# Substitutions in a minibinder against a HEPN domain-containing protein

The target is a HEPN domain-containing protein from Actinomycetes.

Target sequence: MVLHVGAHALRRRRMQLRDSAGRVAEGGDAVTSCLLLFYAAECALKERVLIRKGLRDTSLLEPTHDLWKLAKDLGLPRRLGAALRGMQNCRTAGQPAVNVAIADLHQAWRYGVKLHVEDEKRARDLLDELITWCEQD

Starting minibinder sequence: MDWAALLSLFLESMSDFIKEKGKKMTPEEIKKLFELILEFIKTRSLKKVQKKVAKLAKTGKSEKERKLWRKVARYLKEVEEEYEDQQKAAQ

Predicted structure:
Amino acid sequence: MVLHVGAHALRRRRMQLRDSAGRVAEGGDAVTSCLLLFYAAECALKERVLIRKGLRDTSLLEPTHDLWKLAKDLGLPRRLGAALRGMQNCRTAGQPAVNVAIADLHQAWRYGVKLHVEDEKRARDLLDELITWCEQD
Amino acid sequence: MDWAALLSLFLESMSDFIKEKGKKMTPEEIKKLFELILEFIKTRSLKKVQKKVAKLAKTGKSEKERKLWRKVARYLKEVEEEYEDQQKAAQ
């Protein structure tokens, strides 16, 4: 069964996930926090897509975790677009380091994979900025 | 009409709006929003509140205020749509 949700549900879930990501980060679980923040950003982008296209729910949206695919038609500021491109080369913290594209970050975090500390900071800052941009638009 | 479901959706939506925009609202705008919430509770009519918000979106003193009320109107339309979808699913 495939669930389809409207903008109200996406907004509620975005806010819940962002709040939870903050609490989890305070508790010291950065990977889980990043995962929750990723899903918050996904909800934020889907909310914007529904509003921009005048859609009642997600039934016409491609099921994707690729934030770039969700964001491409939203008119992102040039700086956010460049930051999304920079995220295509995130590195895992382990040995050997593995490249993880933004479309696959949720999968890495779901399985507990940590990023290199600098890439984690960039990813968190970008995700937070995307959510903030979606709220103001 | 399932009043409890509609009230829950309405209050969630207004709470979300206040969390997102409350810091940017004037005391007068906050007062008007509270009056709309009370009117919804008193009249149990989403339509009546939607009409008042539409009027505020046209007659607001500044473009910033008119934009604010257009956003409230959009949130209320989304409440209406969510309520309709929940009622269809319950059949």

All structures and binding effects described here are computed predictions, not measurements.

## Binder contacts around target His8, Arg11 and Arg12

The first variant combines E12I and D85E, and is predicted to bind far more weakly than the starting design, which is the reference until a variant improves on it. In the reference, binder Glu12 on helix 1 hydrogen-bonds to target His8 and rests against target Arg12, while binder Asp85 on helix 4 forms a salt bridge with target Arg56. Isoleucine removes a charged hydrogen-bond acceptor, and glutamate lengthens an acid. The variant cannot be placed reliably on the target, and the two effects cannot be separated.

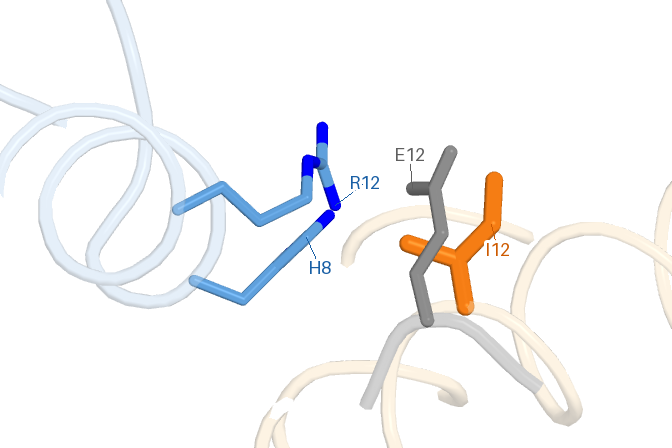
E12I beside target His8 and Arg12, with the old side chain gray, the new one orange and target residues blue. Throughout, dashed lines are the polar contacts of just the one model drawn; only those that persist from model to model count as bonds in the text.

Within the binder, K21A and Y75R together sharply decrease predicted affinity. Binder Lys21 only grazes target Glu135 and Gln136, whereas binder Tyr75 lies against target Arg11 and hydrogen-bonds to it. No dependable complex emerges for the variant. Repulsion between the new arginine and target Arg11 is plausible, although K21A may contribute.

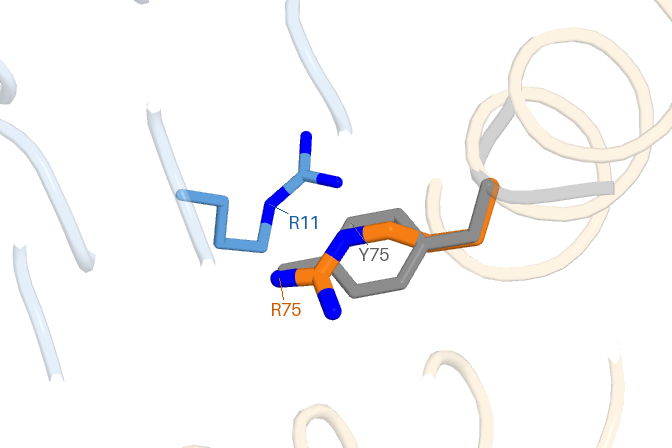
Y75R beside target Arg11.

For E12N alone, the predicted verdict is a severely impaired binder. Asparagine can still form hydrogen bonds, but it is shorter than glutamate and neutral. With the binding arrangement uncertain, one can only infer that polarity is not enough beside target His8 and Arg12, and that charge or reach matters.

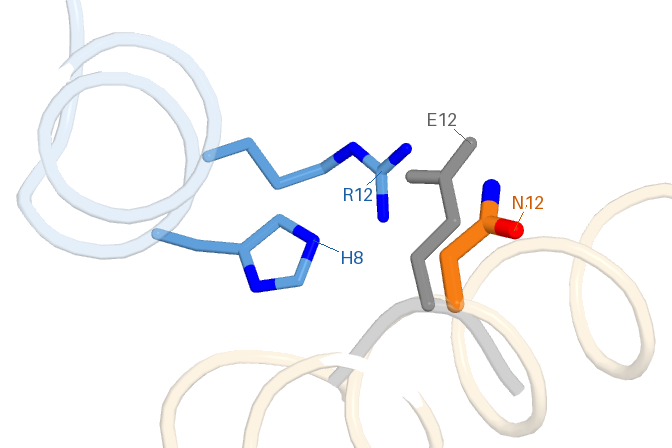
E12N beside target His8 and Arg12.

Next come E12Y and K21T, with which modelled binding worsens greatly. Tyrosine puts a bulky, neutral ring where binder Glu12 meets target His8 and Arg12, and threonine shortens a side chain at the rim. The new contacts cannot be assigned with confidence, but the result again fits a need for an acid at binder position 12.

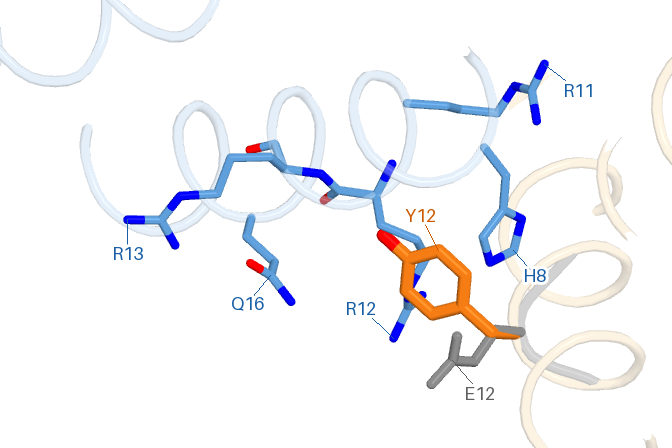
E12Y, with the variant laid onto the reference pose, near target His8, Arg11, Arg12, Arg13 and Gln16.

## The target loop at Arg56 and the surroundings of His8

For this binder, E81W is predicted to help binding. Binder Glu81 lies against target Arg56 without forming a salt bridge. Tryptophan keeps that packing and adds a backbone hydrogen bond to the same residue, and its broad ring may suit the flat guanidinium group of arginine. Elsewhere, binder Arg74 gains a hydrogen bond to the backbone of target Leu55, while binder Lys71 loses one to the backbone of target Glu135. This variant becomes the reference.

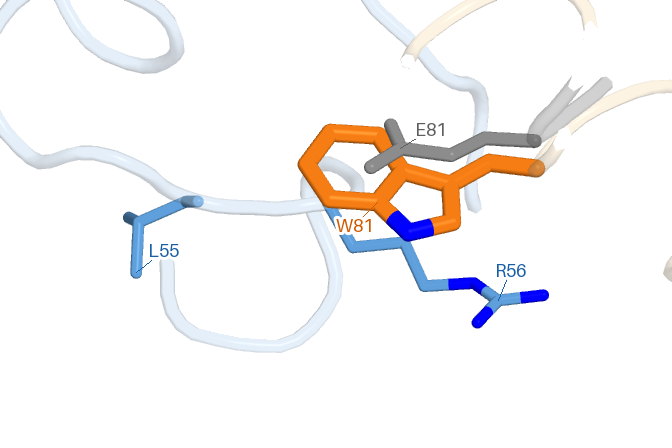
E81W beside target Leu55 and Arg56.

Together, E12D and E84P are expected to leave the binder holding the target less tightly. Binder Asp12 forms a salt bridge with target Arg12 but loses the hydrogen bond to target His8. Binder Pro84 gives up a salt bridge with target Arg56 and, lacking an amide hydrogen, may disturb helix 4. Either substitution could be responsible, and neither is kept.

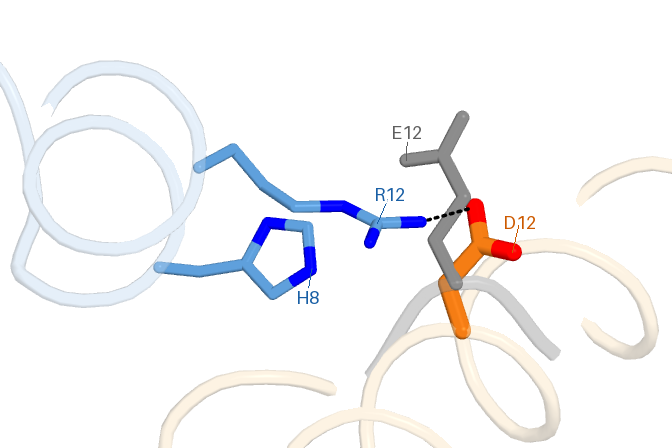
E12D beside target His8 and Arg12.

The S8A variant is predicted to bind about as strongly as the reference. Neither serine nor alanine at this helix 1 position makes a lasting contact with the target, so the hydroxyl appears dispensable. The reference retains serine.

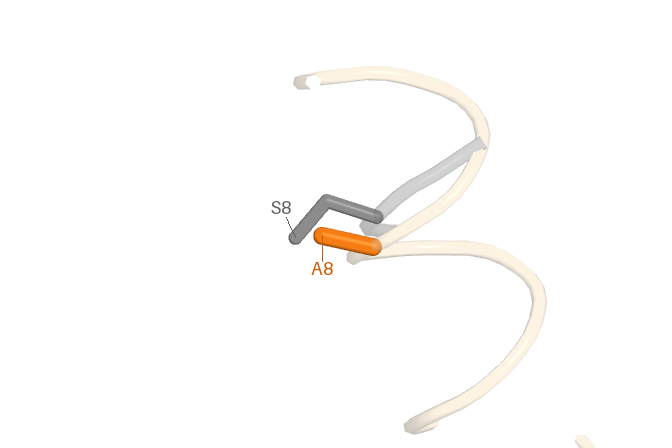
S8A, with no target residue close enough to be drawn.

Within the binder, E82S leaves computed affinity essentially unaltered. Binder Glu82 only brushes target His8 in this reference, and serine does the same, so there seems to be little interaction to lose. The substitution is not carried forward.

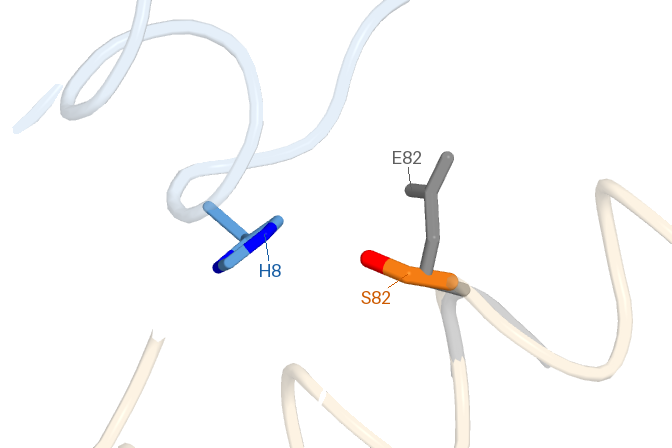
E82S beside target His8.

## Binder helix 4 along target Ala7, Ile51 and Arg56

For W81R, the prediction is a greatly impaired binder. In the reference, binder Trp81 sits against target Arg56 and makes a backbone hydrogen bond to it, but the variant has no well-defined placement. A likely reason is that arginine replaces an aromatic partner for target Arg56 with a repelling positive charge.

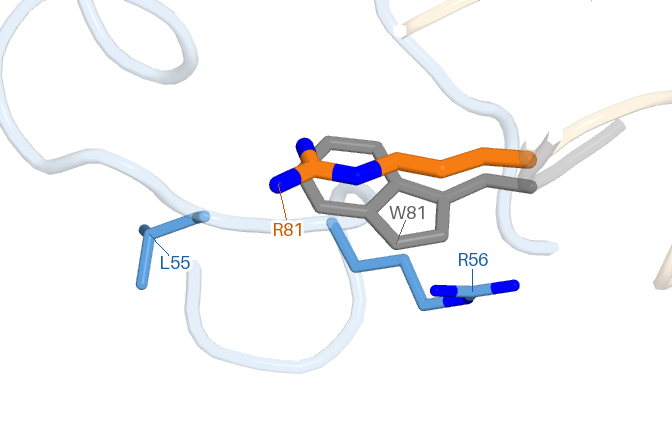
W81R beside target Leu55 and Arg56.

With R74F, modelled binding worsens markedly. Binder Arg74 touches target Ile51 and hydrogen-bonds to the backbone of target Leu55. Phenylalanine cannot make that bond, and instead nestles among target Ala7, Leu50, Ile51 and Gly54. Meanwhile, binder Glu12 loses its hydrogen bond to target His8, and binder Asp16 its salt bridge with target Arg12. The ring may gain its local packing at the expense of the fit of helix 1, and Arg74 stays.

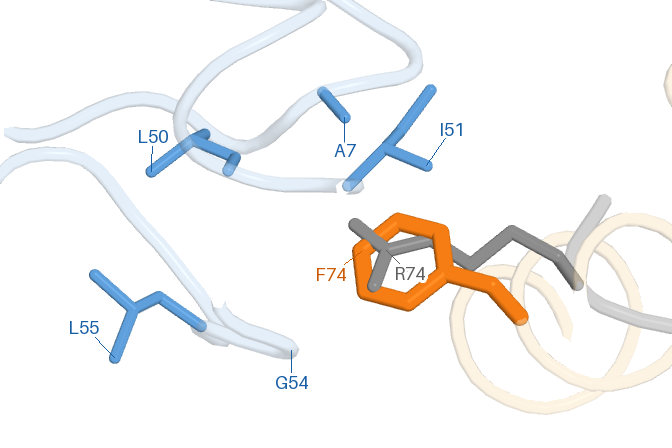
R74F among target Ala7, Leu50, Ile51, Gly54 and Leu55.

For this binder, E78V helps predicted binding. Binder Glu78 contacts target Ala7 and forms a salt bridge with target Arg11, whereas valine fits against target Ala7 and His8. Target Arg11 now pairs with binder Asp16, binder Glu12 gains a salt bridge with target Arg12, and binder Leu9 meets target His8. A compact nonpolar side chain appears to suit this patch, with another acid replacing the lost ion pair. The new reference carries both E81W and E78V.

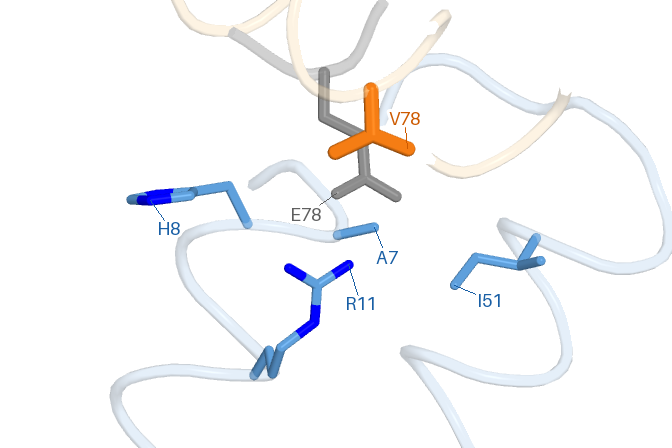
E78V near target Ala7, His8, Arg11 and Ile51.

K67R is expected to leave the binder holding the target about as tightly. Both side chains are positively charged, and neither engages the target consistently from this part of helix 4. The reference is unchanged.

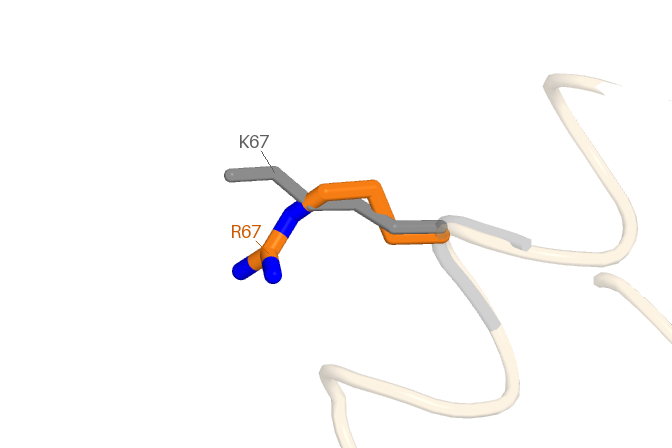
K67R, with no target residue near enough to be shown.

## The target helix from His8 to Met15

The variant combining D16M and K67R is predicted to bind more strongly than the reference. Binder Asp16 lies against target Arg11 and Met15 and forms salt bridges with target Arg11 and Arg12. Methionine keeps the packing without the charge, and binder Glu20 takes up a salt bridge with target Arg11 and a contact with target Met15.

Because binder Arg67 still makes no stable contact and has little effect alone, D16M probably supplies the gain. A nonpolar side chain may better match target Met15 and the hydrocarbon stem of target Arg11. Both substitutions enter the reference.

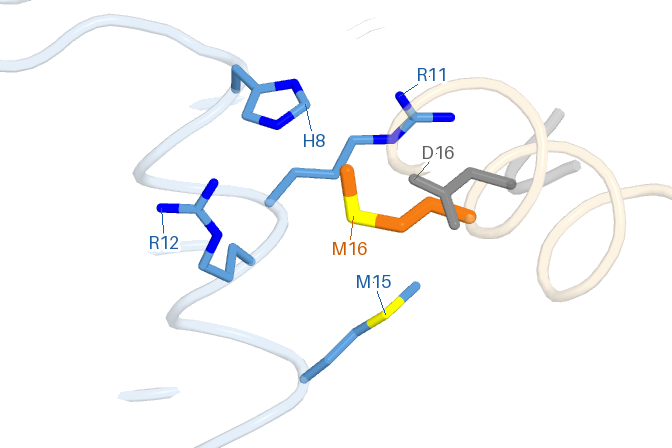
D16M near target His8, Arg11, Arg12 and Met15.

Within this newer reference, E82S sharply decreases predicted affinity. Binder Glu82 now packs against target His8, which it previously only brushed, and the serine variant yields no trustworthy complex. Serine may be too short to maintain the contact, and Glu82 stays. A substitution tolerated in one background can thus become costly after other positions change.

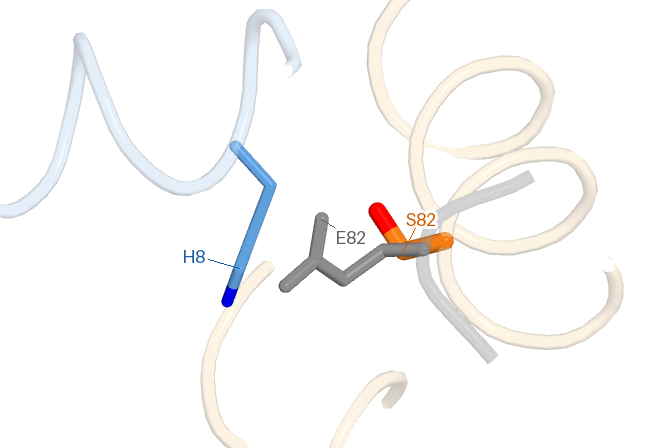
E82S next to target His8.

For M16I, the computed verdict is a roughly equivalent binder. Isoleucine covers target Arg11 and Met15 as methionine does, suggesting that nonpolar character matters more here than exact shape. Hydrogen bonds from binder Glu12 to target His8 and from binder Ser13 to target Arg11 disappear at no evident cost. The reference keeps Met16.

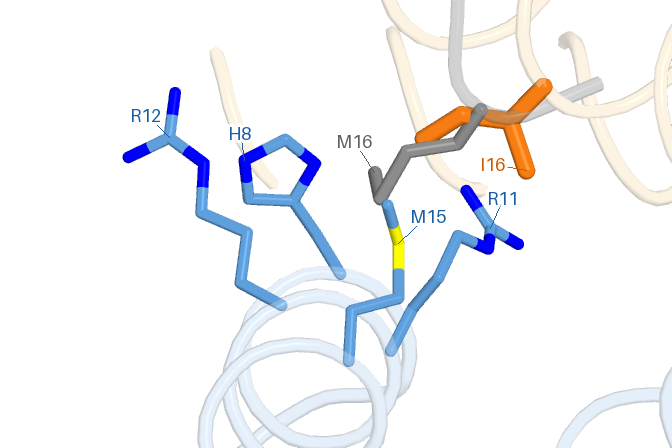
M16I near target His8, Arg11, Arg12 and Met15.

The next substitution is E20K, with which predicted binding worsens greatly. Binder Glu20 forms salt bridges with target Arg11 and Arg14. Lysine loses both, lying instead against target Glu135 and Asp137, hydrogen-bonding to the backbone of target Cys134 and approaching the positive charge of target Arg48. Binder Met16 also loses touch with target Met15, and binder Glu12 loses its salt bridge with target Arg12. The acid, which is retained, seems to anchor helix 1.

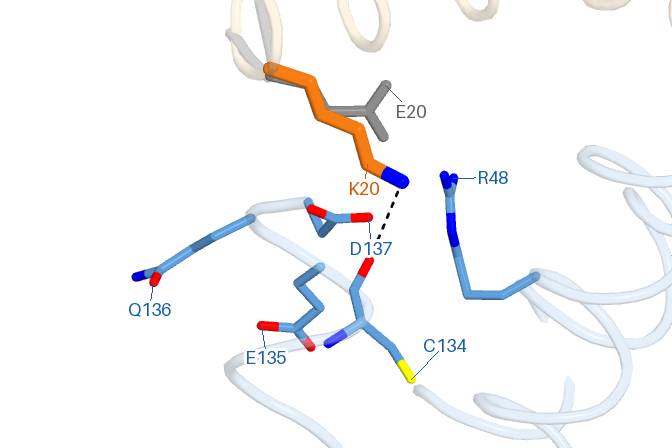
E20K, with the old binder laid onto the new pose, near target Arg48, Cys134, Glu135, Gln136 and Asp137.

## Binder helix 4 at target Leu55 and Arg56

For this binder, K71A with D85E is predicted to hinder binding severely. Binder Lys71 only skims target Gln136 and Asp137, and alanine makes no lasting contact. Binder Glu85 preserves the salt bridge of Asp85 with target Arg56 and adds packing, but comes near the negative charge of target Asp57. Farther away, binder Glu20 loses its salt bridge with target Arg11, and binder Tyr75 its hydrogen bond to target Glu47. The local contacts do not readily explain so large a loss, and neither substitution can be singled out.

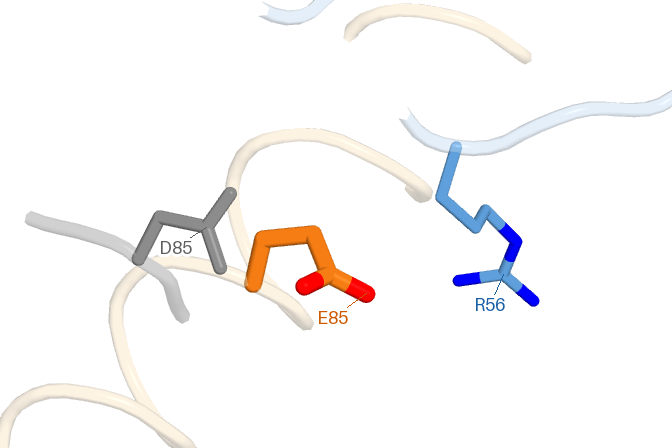
D85E beside target Arg56.

E84D is expected to leave binding about as tight as before. Binder Glu84 forms a salt bridge with target Arg56, which the shorter aspartate scarcely reaches. That bridge appears to add little, perhaps because binder Asp85 pairs with the same arginine. The reference keeps Glu84.

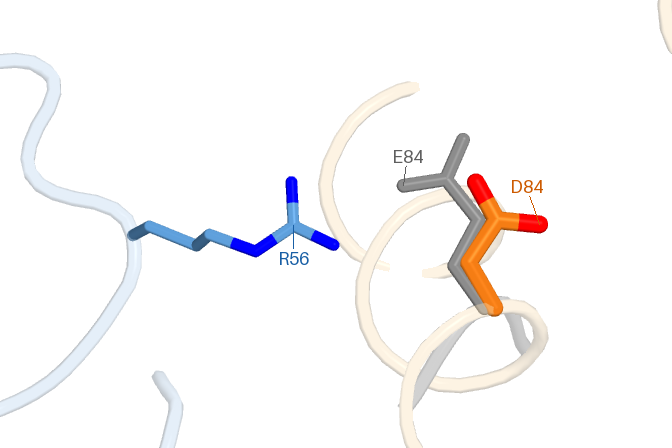
E84D beside target Arg56.

The W81Q variant is predicted to bind far more weakly than the reference. Binder Trp81 now spans target Leu55 and Arg56, whereas glutamine reaches only the arginine. Binder Tyr75 also loses its hydrogen bond to target Glu47 and its contact with target Ile51. Since glutamate, arginine and glutamine all fare worse than tryptophan, its large aromatic surface probably helps seat helix 4 against this loop.

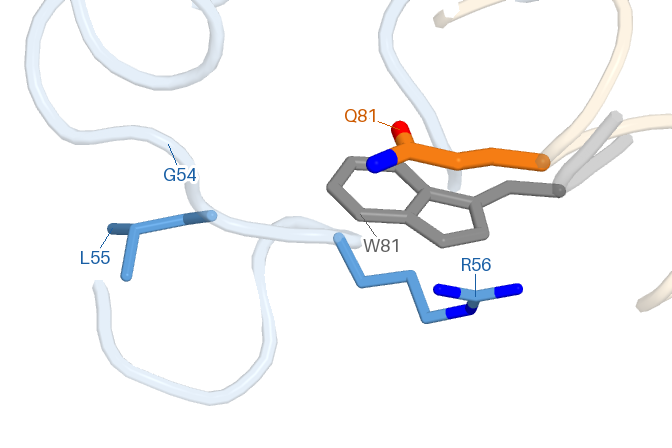
W81Q beside target Gly54, Leu55 and Arg56.

## The interface as a whole

The best design carries D16M, K67R, E78V and E81W. It is predicted to bind far more strongly than the starting design, and its interface is modelled with confidence.

Final sequence: MDWAALLSLFLESMSMFIKEKGKKMTPEEIKKLFELILEFIKTRSLKKVQKKVAKLAKTGKSEKERRLWRKVARYLKVVEWEYEDQQKAAQ

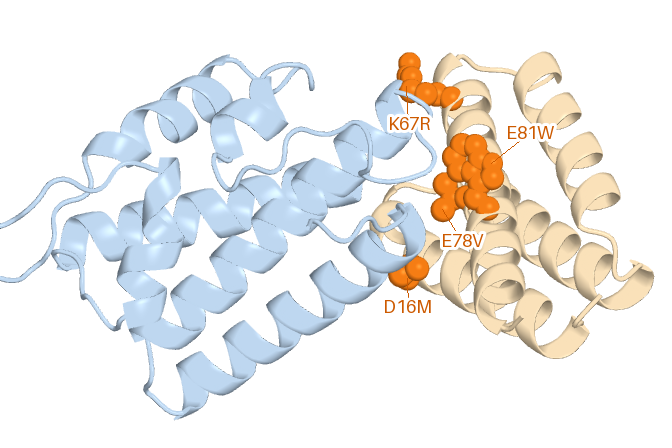
The whole final complex, with the target pale blue, the binder pale orange and the side chains that differ from the start as orange spheres.

Against this arginine-rich surface, the predictions favor well-placed acids combined with nonpolar packing. On binder helix 1, they favor glutamate at position 12, beside target His8 and Arg12, and at position 20, pairing with target Arg11 and Arg14. Between these, binder position 16 suits methionine or isoleucine against target Arg11 and Met15.

On binder helix 4, they favor valine at position 78 against target Ala7 and His8, tryptophan at position 81 across target Leu55 and Arg56, and, in the final background, glutamate at position 82 against target His8. Binder Tyr75 and Asp85 also seem worth keeping, although the evidence comes only from paired substitutions. Binder positions 8, 67 and 84 tolerate the conservative changes tried.

The predictions disfavor removing the acid at binder position 12, placing a positive charge at position 20 or 81, and exchanging the Trp81 ring for a smaller polar group. They also disfavor phenylalanine at binder position 74, where added local packing comes with the loss of helix 1 contacts to target His8 and Arg12.